User: Which surface does this minibinder cover on its target, putative sulfurtransferase 18 from Mesangiospermae?

Target: MDASKSVEDVVTVDVHAAKELLNSGHGYLDVRTNEEFSKSHVENALNIPYMFKTQEGKVENPEFLAQVSALCDKEDSLVVACNSGGRSLKASAELLAAGYKNVKNMAGGYSAWVDSGFAGDAAPAEELKTACKFRR

Starting binder: QRERERRFFFRYFERNGDAIRFLLSAFQFGVKPSRYSREQRRVYYRMKRLFREFPEELREALEEFLDDDQVDLLELALERR

In silico complex, binder last:
């Protein structure tokens, strides 16, 4: 991590603010494992795991930044989320250090999104205009 | 011996659950310890000591109440000087 960027530099928003940002054109970057994502996820989210879970423990995804850069521009507006905020805080700090300009960590993650009743609500992805592939 | 430690941590976390949840939120939103209530600050510094002296035991006990992401967040908050 760049010495000038740390988890303390990350802007964190709650799920309600995140929902408003998504409605206004932010993409949802889900950094949970593919297995977690496949069970349930925010509609139109991009899944790029920050870590993998193995029988021996957690292993960081060494391709994380490369995979994000292949699909997103540094100027894209991103809401970054995991299940409860741990992985996404670290992932957000890493993205900031790599030069991403508009990164928001979602506090409480996907679990808080579901607990807030948003799991049945689709983001209005069809109206969004972003360079990132969150728009299908 | 380890069982006594586990029971201590479990009871401590049950009693102080609200403060521990506050610490997770406070860290994510950049709220400094100077802004904590007296009780929140007491729990914060006790948790820092427990983390320093018994890091593995603390993590193991926290996993009864928190998911892996939340434990990671709390440990980051407790590592701060």
């Amino acid at each position: 991590m760049d010495a000038s960027k740390s988890v303390e530099d990350v802007v964190t928003v709650d799920v309600h603010a995140a929902k408003e940002l998504l409605n206004s054109g932010h993409g949802y970057l889900d950094v949970r494992t593919n297995e977690e994502f496949s069970k349930s996820h925010v509609e139109n989210a991009l899944n790029i795991p920050y870590m993998f879970k193995t029988q021996e423990g957690k292993v960081e995804n060494p391709e994380f930044l490369a995979q994000v850069s292949a699909l997103c521009d540094k100027e894209d507006s991103l809401v970054v989320a995991c299940n409860s905020g741990g992985r996404s805080l670290k992932a957000s700090a890493e993205l900031l250090a790599a030069g991403y300009k508009n990164v928001k960590n979602m506090a409480g993650g996907y679990s808080a999104w579901v607990d807030s009743g948003f799991a049945g609500d689709a983001a209005p992805a069809e109206e969004l205009k972003t360079a990132c592939k969150f728009r299908r | 011996q380890r069982e006594r430690e586990r029971r201590f941590f479990f009871r401590y976390f049950e009693r102080n659950g609200d403060a521990i949840r506050f610490l997770l939120s406070a860290f994510q939103f950049g709220v400094k310890p100077s802004r904590y209530s007296r009780e929140q600050r007491r729990v914060y510094y006790r948790m820092k000591r427990l983390f320093r002296e018994f890091p593995e035991e603390l993590r193991e006990a926290l996993e009864e109440f928190l998911d892996d992401d939340q434990v990671d967040l709390l440990e980051l908050a407790l590592e701060r000087r």

Advisor: It covers the target's C82–G85 loop and the helix after it, basic K58, and a patch formed by T12, V13 and A107. All structures and binding outcomes here are computed, not measured. Each mutant is compared with the reference, the best design so far.

User: What does F29→D do to the binder?

Advisor: It gives a large predicted loss. F29, in helix 1, rests against the target's T12, V13 and A107, and the mutant has no reliable placement. A small, charged side chain probably cannot cover that patch.

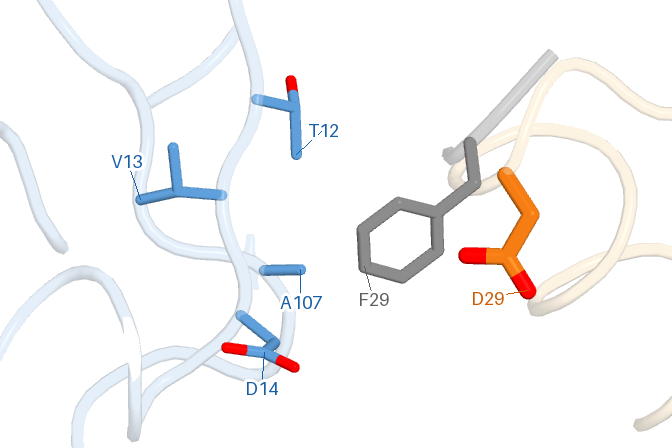
F29→D beside target T12, V13, D14 and A107, with the old side chain gray, the new orange and target residues blue. In every panel, a dashed line is a polar contact in that particular model; a bond that most other predictions lack is treated as absent in the text.

User: And F29→L/D69→E/D72→E?

Advisor: This mutant underperforms badly in silico, with no dependable pose. The binder's D69 hydrogen-bonds to the backbone of target N83, S84 and R87 and pairs with R87's charge, while its D72 bridges to K58 and K90. Longer acids may fit poorly, but the lost ring could also be responsible.

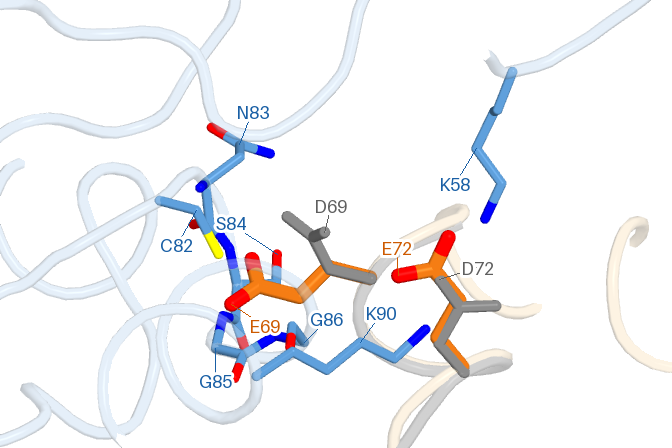
D69→E/D72→E overlaid on the reference pose, near target K58, C82–G86 and K90.

User: What about F29→N?

Advisor: It is expected to reduce affinity sharply, and the binding mode becomes uncertain. Asparagine is neutral, so charge alone seems not to explain the aspartate result; both remove a broad ring.

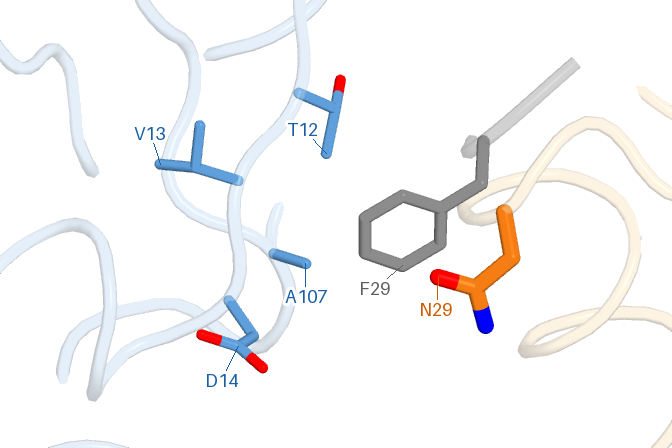
F29→N beside target T12, V13, D14 and A107.

User: How does Q28→P fare?

Advisor: It brings a large predicted gain and becomes the reference. Proline keeps this helix 1 position's backbone hydrogen bond to target T12 and adds packing against it. The binder's F29 now reaches D14, although its L73 eases away from G85, G86 and L89. The rigid ring may seat this part of the binder more snugly.

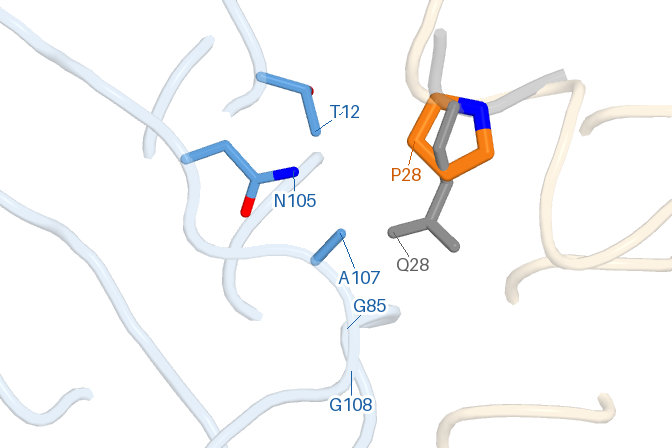
Q28→P with target T12, G85, N105, A107 and G108.

User: What happens with D68→E/D69→A/L73→F?

Advisor: A large loss is predicted, with no trustworthy docking. In helix 4, D68 pairs with target K58, and L73 only grazes the surface. Alanine cannot make D69's side-chain hydrogen bonds or salt bridge, a plausible cause that this mutant does not isolate.

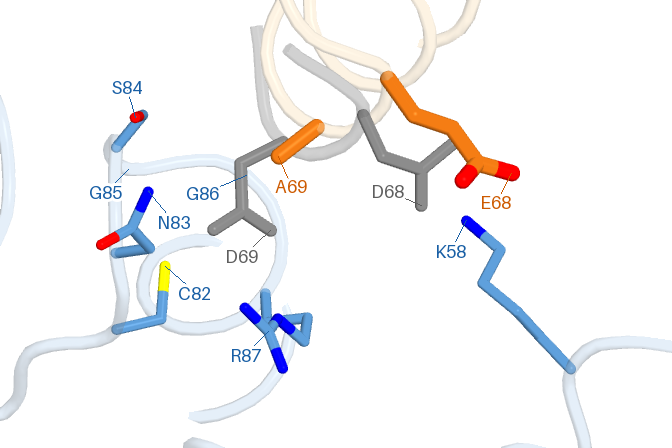
D68→E/D69→A overlaid on the reference pose, near target K58 and C82–R87.

User: And E5→R/L62→A?

Advisor: This pair outperforms the reference in silico and is carried forward. Neither position, in helices 1 and 3, touches the target steadily before or after. The binder's L73 regains G85, G86 and L89 while its F27 loses V7, so the benefit is presumably indirect.

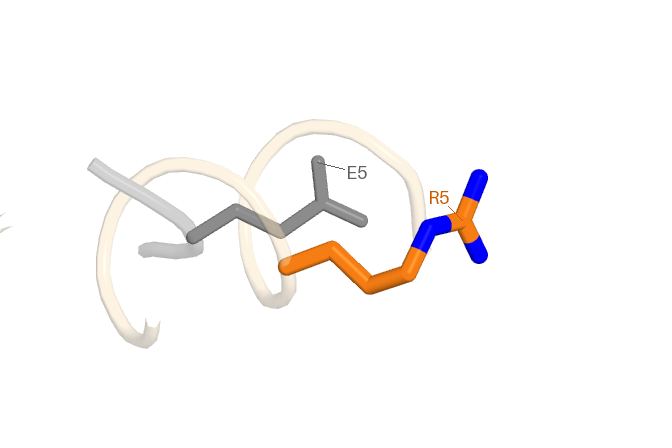
E5→R, with no target residue near enough to draw.

User: What does F29→Y/L76→M change?

Advisor: Predicted affinity is essentially unchanged, so the reference stays. Tyrosine still covers target T12, V13 and A107, trading packing on D14 for a hydrogen bond to its backbone. Methionine in helix 4 adds G86 and L89 to leucine's K90 contact, and binder F27 regains V7. An aromatic replacement appears tolerated, but extra contacts need not bring a gain.

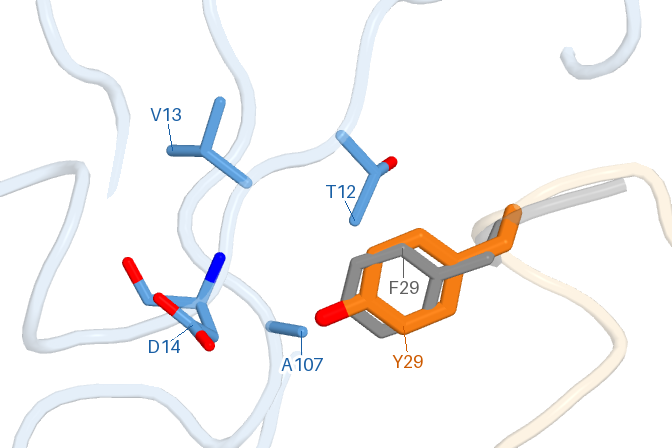
F29→Y beside target T12, V13, D14 and A107.

User: How about F29→V/D69→Y/Q70→N?

Advisor: It underperforms severely in silico and cannot be placed with confidence. It removes the F29 ring and D69 carboxylate and shortens Q70, which lies against target S84. Their effects cannot be separated here.

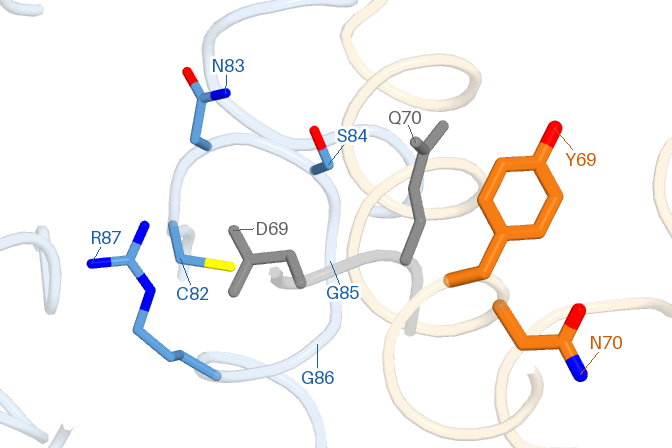
D69→Y/Q70→N overlaid on the reference pose, near target C82–R87.

User: And D69→T/Q70→W/L73→Q?

Advisor: Affinity is expected to fall steeply, and no clear pose emerges. All three original residues lie against the target's C82–L89 stretch. Lost charge, added bulk beside S84 or a polar replacement for leucine could each contribute.

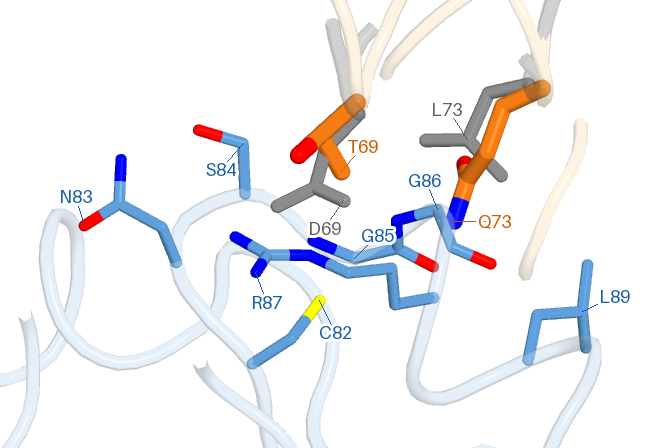
D69→T/L73→Q overlaid on the reference pose, near target C82–R87 and L89.

User: What comes of D69→E/R80→M?

Advisor: A large predicted loss, with the binder's position unresolved. Glutamate keeps the charge, but its extra carbon may misalign the hydrogen bonds to the target backbone. Methionine also cannot form the salt bridge that R80, in a binder loop, makes with target E8, so the cause remains open.

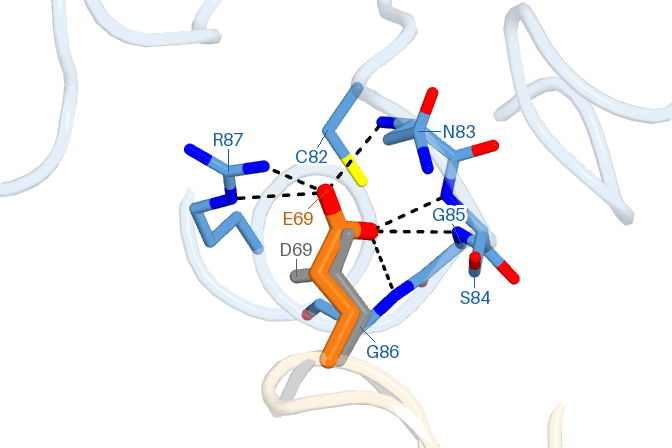
D69→E beside target C82–R87.

User: What about D67→L?

Advisor: This mutation is expected to reduce affinity greatly. D67, in the loop before helix 4, hydrogen-bonds to target S84, whereas the mutant finds no convincing pose. Leucine's side chain cannot make that bond, and losing aspartate may also unsettle the start of the helix.

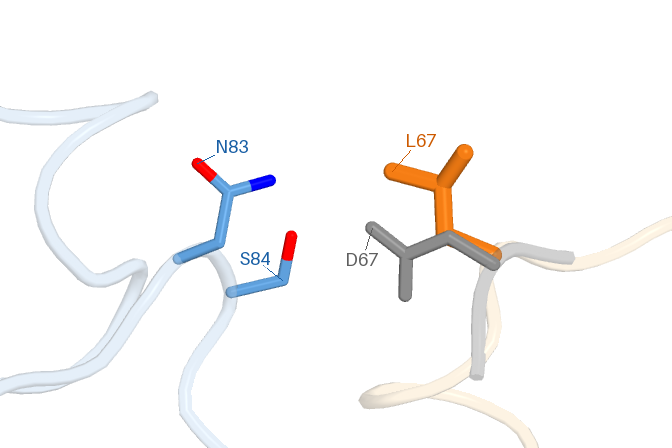
D67→L beside target N83 and S84.

User: How does K32→N/D72→Q/L73→H compare?

Advisor: It falls far behind the reference in silico, without a reliable complex. The binder's loop residue K32 merely brushes target E8, but D72 pairs with K58 and K90, and L73 covers G85, G86 and L89. Neutralizing the acid and making the leucine site polar are the likelier causes.

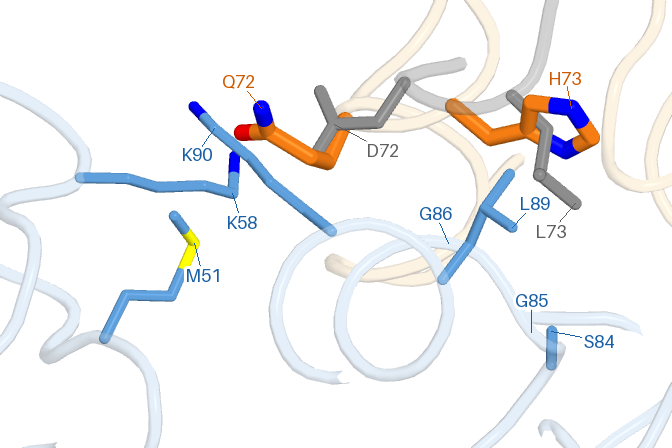
D72→Q/L73→H near target K58, G85, G86, L89 and K90.

User: And F29→Q/E53→R/E57→P?

Advisor: The prediction is a large loss. Glutamine holds on to target T12 but gives up V13, D14 and A107. Binder positions 53 and 57, in helices 2 and 3, make no lasting contact either way, which points toward the missing ring.

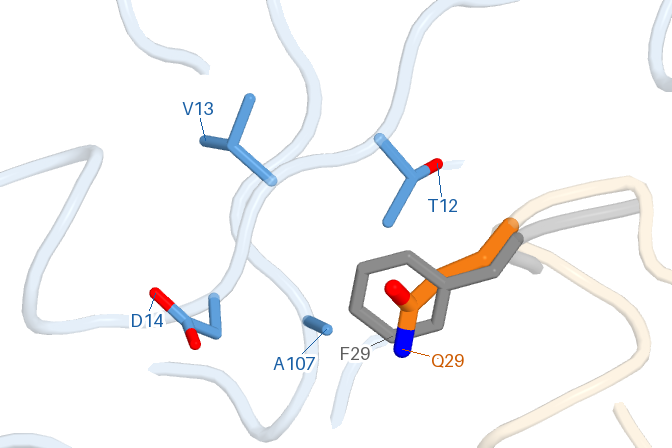
F29→Q beside target T12, V13, D14 and A107.

User: What does D69→Y do alone?

Advisor: It underperforms heavily in silico, leaving no credible pose. Aspartate nestles where the target's loop turns into a helix, a place where backbone amides and R87 should suit a small anion. Tyrosine is neutral and probably too bulky.

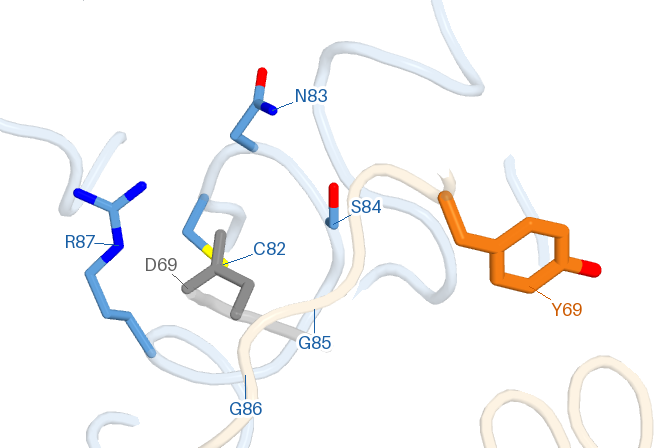
D69→Y overlaid on the reference pose, near target C82–R87.

User: How about R46→A/L50→W/E57→P?

Advisor: It is expected to enhance affinity and becomes the reference. These positions in helices 2 and 3 have no steady target contact, before or after. Binder F27 picks up target V7 again, but the contacts do not reveal which mutation helps, or why.

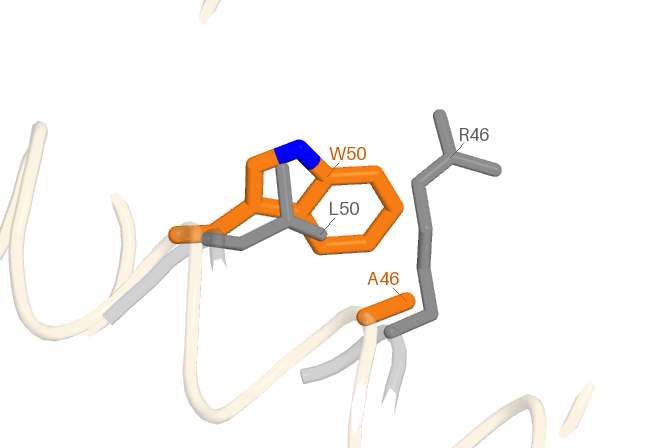
R46→A/L50→W, with no target residue near enough to draw.

User: And F29→Q/E79→A?

Advisor: This mutant shows a large predicted loss and is not kept. Glutamine again touches only target T12, while alanine in helix 4 loses just E79's faint contact with S4. Reduced coverage at position 29 is the likelier explanation.

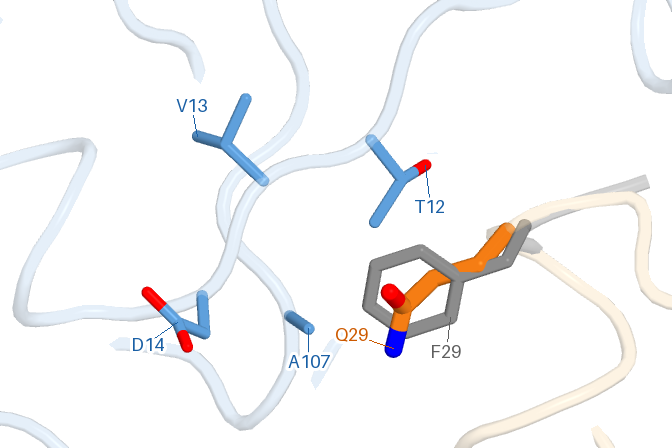
F29→Q with target T12, V13, D14 and A107.

User: Which design ranks highest overall?

Advisor: The one carrying E5→R/Q28→P/R46→A/L50→W/E57→P/L62→A, a large predicted gain over the start: QRERRRRFFFRYFERNGDAIRFLLSAFPFGVKPSRYSREQRRVYYAMKRWFREFPEPLREAAEEFLDDDQVDLLELALERR

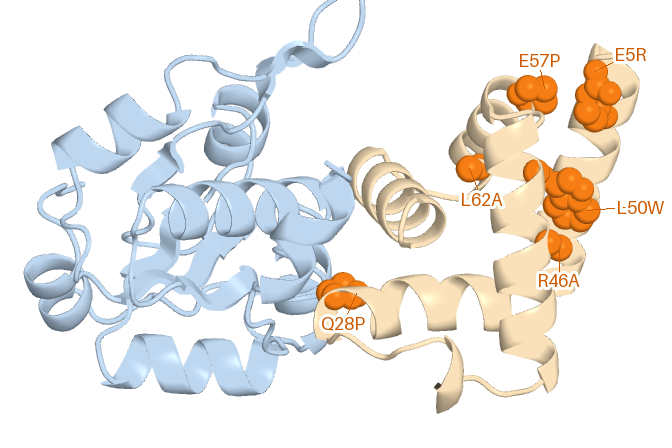
The final complex, target pale blue and binder pale orange, with side chains that differ from the start as orange spheres.

User: What does this target want from a binder?

Advisor: The predictions favor two anchors. One is an aromatic ring at binder position 29, over target T12, V13, D14 and A107, supported by P28 against T12 and F27 against V7 and L89.

The other is acidic: binder D69 against the target's C82–R87 stretch, D67 hydrogen-bonding to N83 and S84, and D72 pairing with K58 and K90. Binder Q70 and L76 add packing on S84 and K90. Single mutations support D67 and D69, whereas D72 changes only alongside other residues.

Mutations away from the interface can also help in silico. The predictions disfavor nonaromatic residues at 29, leucine at 67, and every mutant that replaces D69, even those that keep its charge.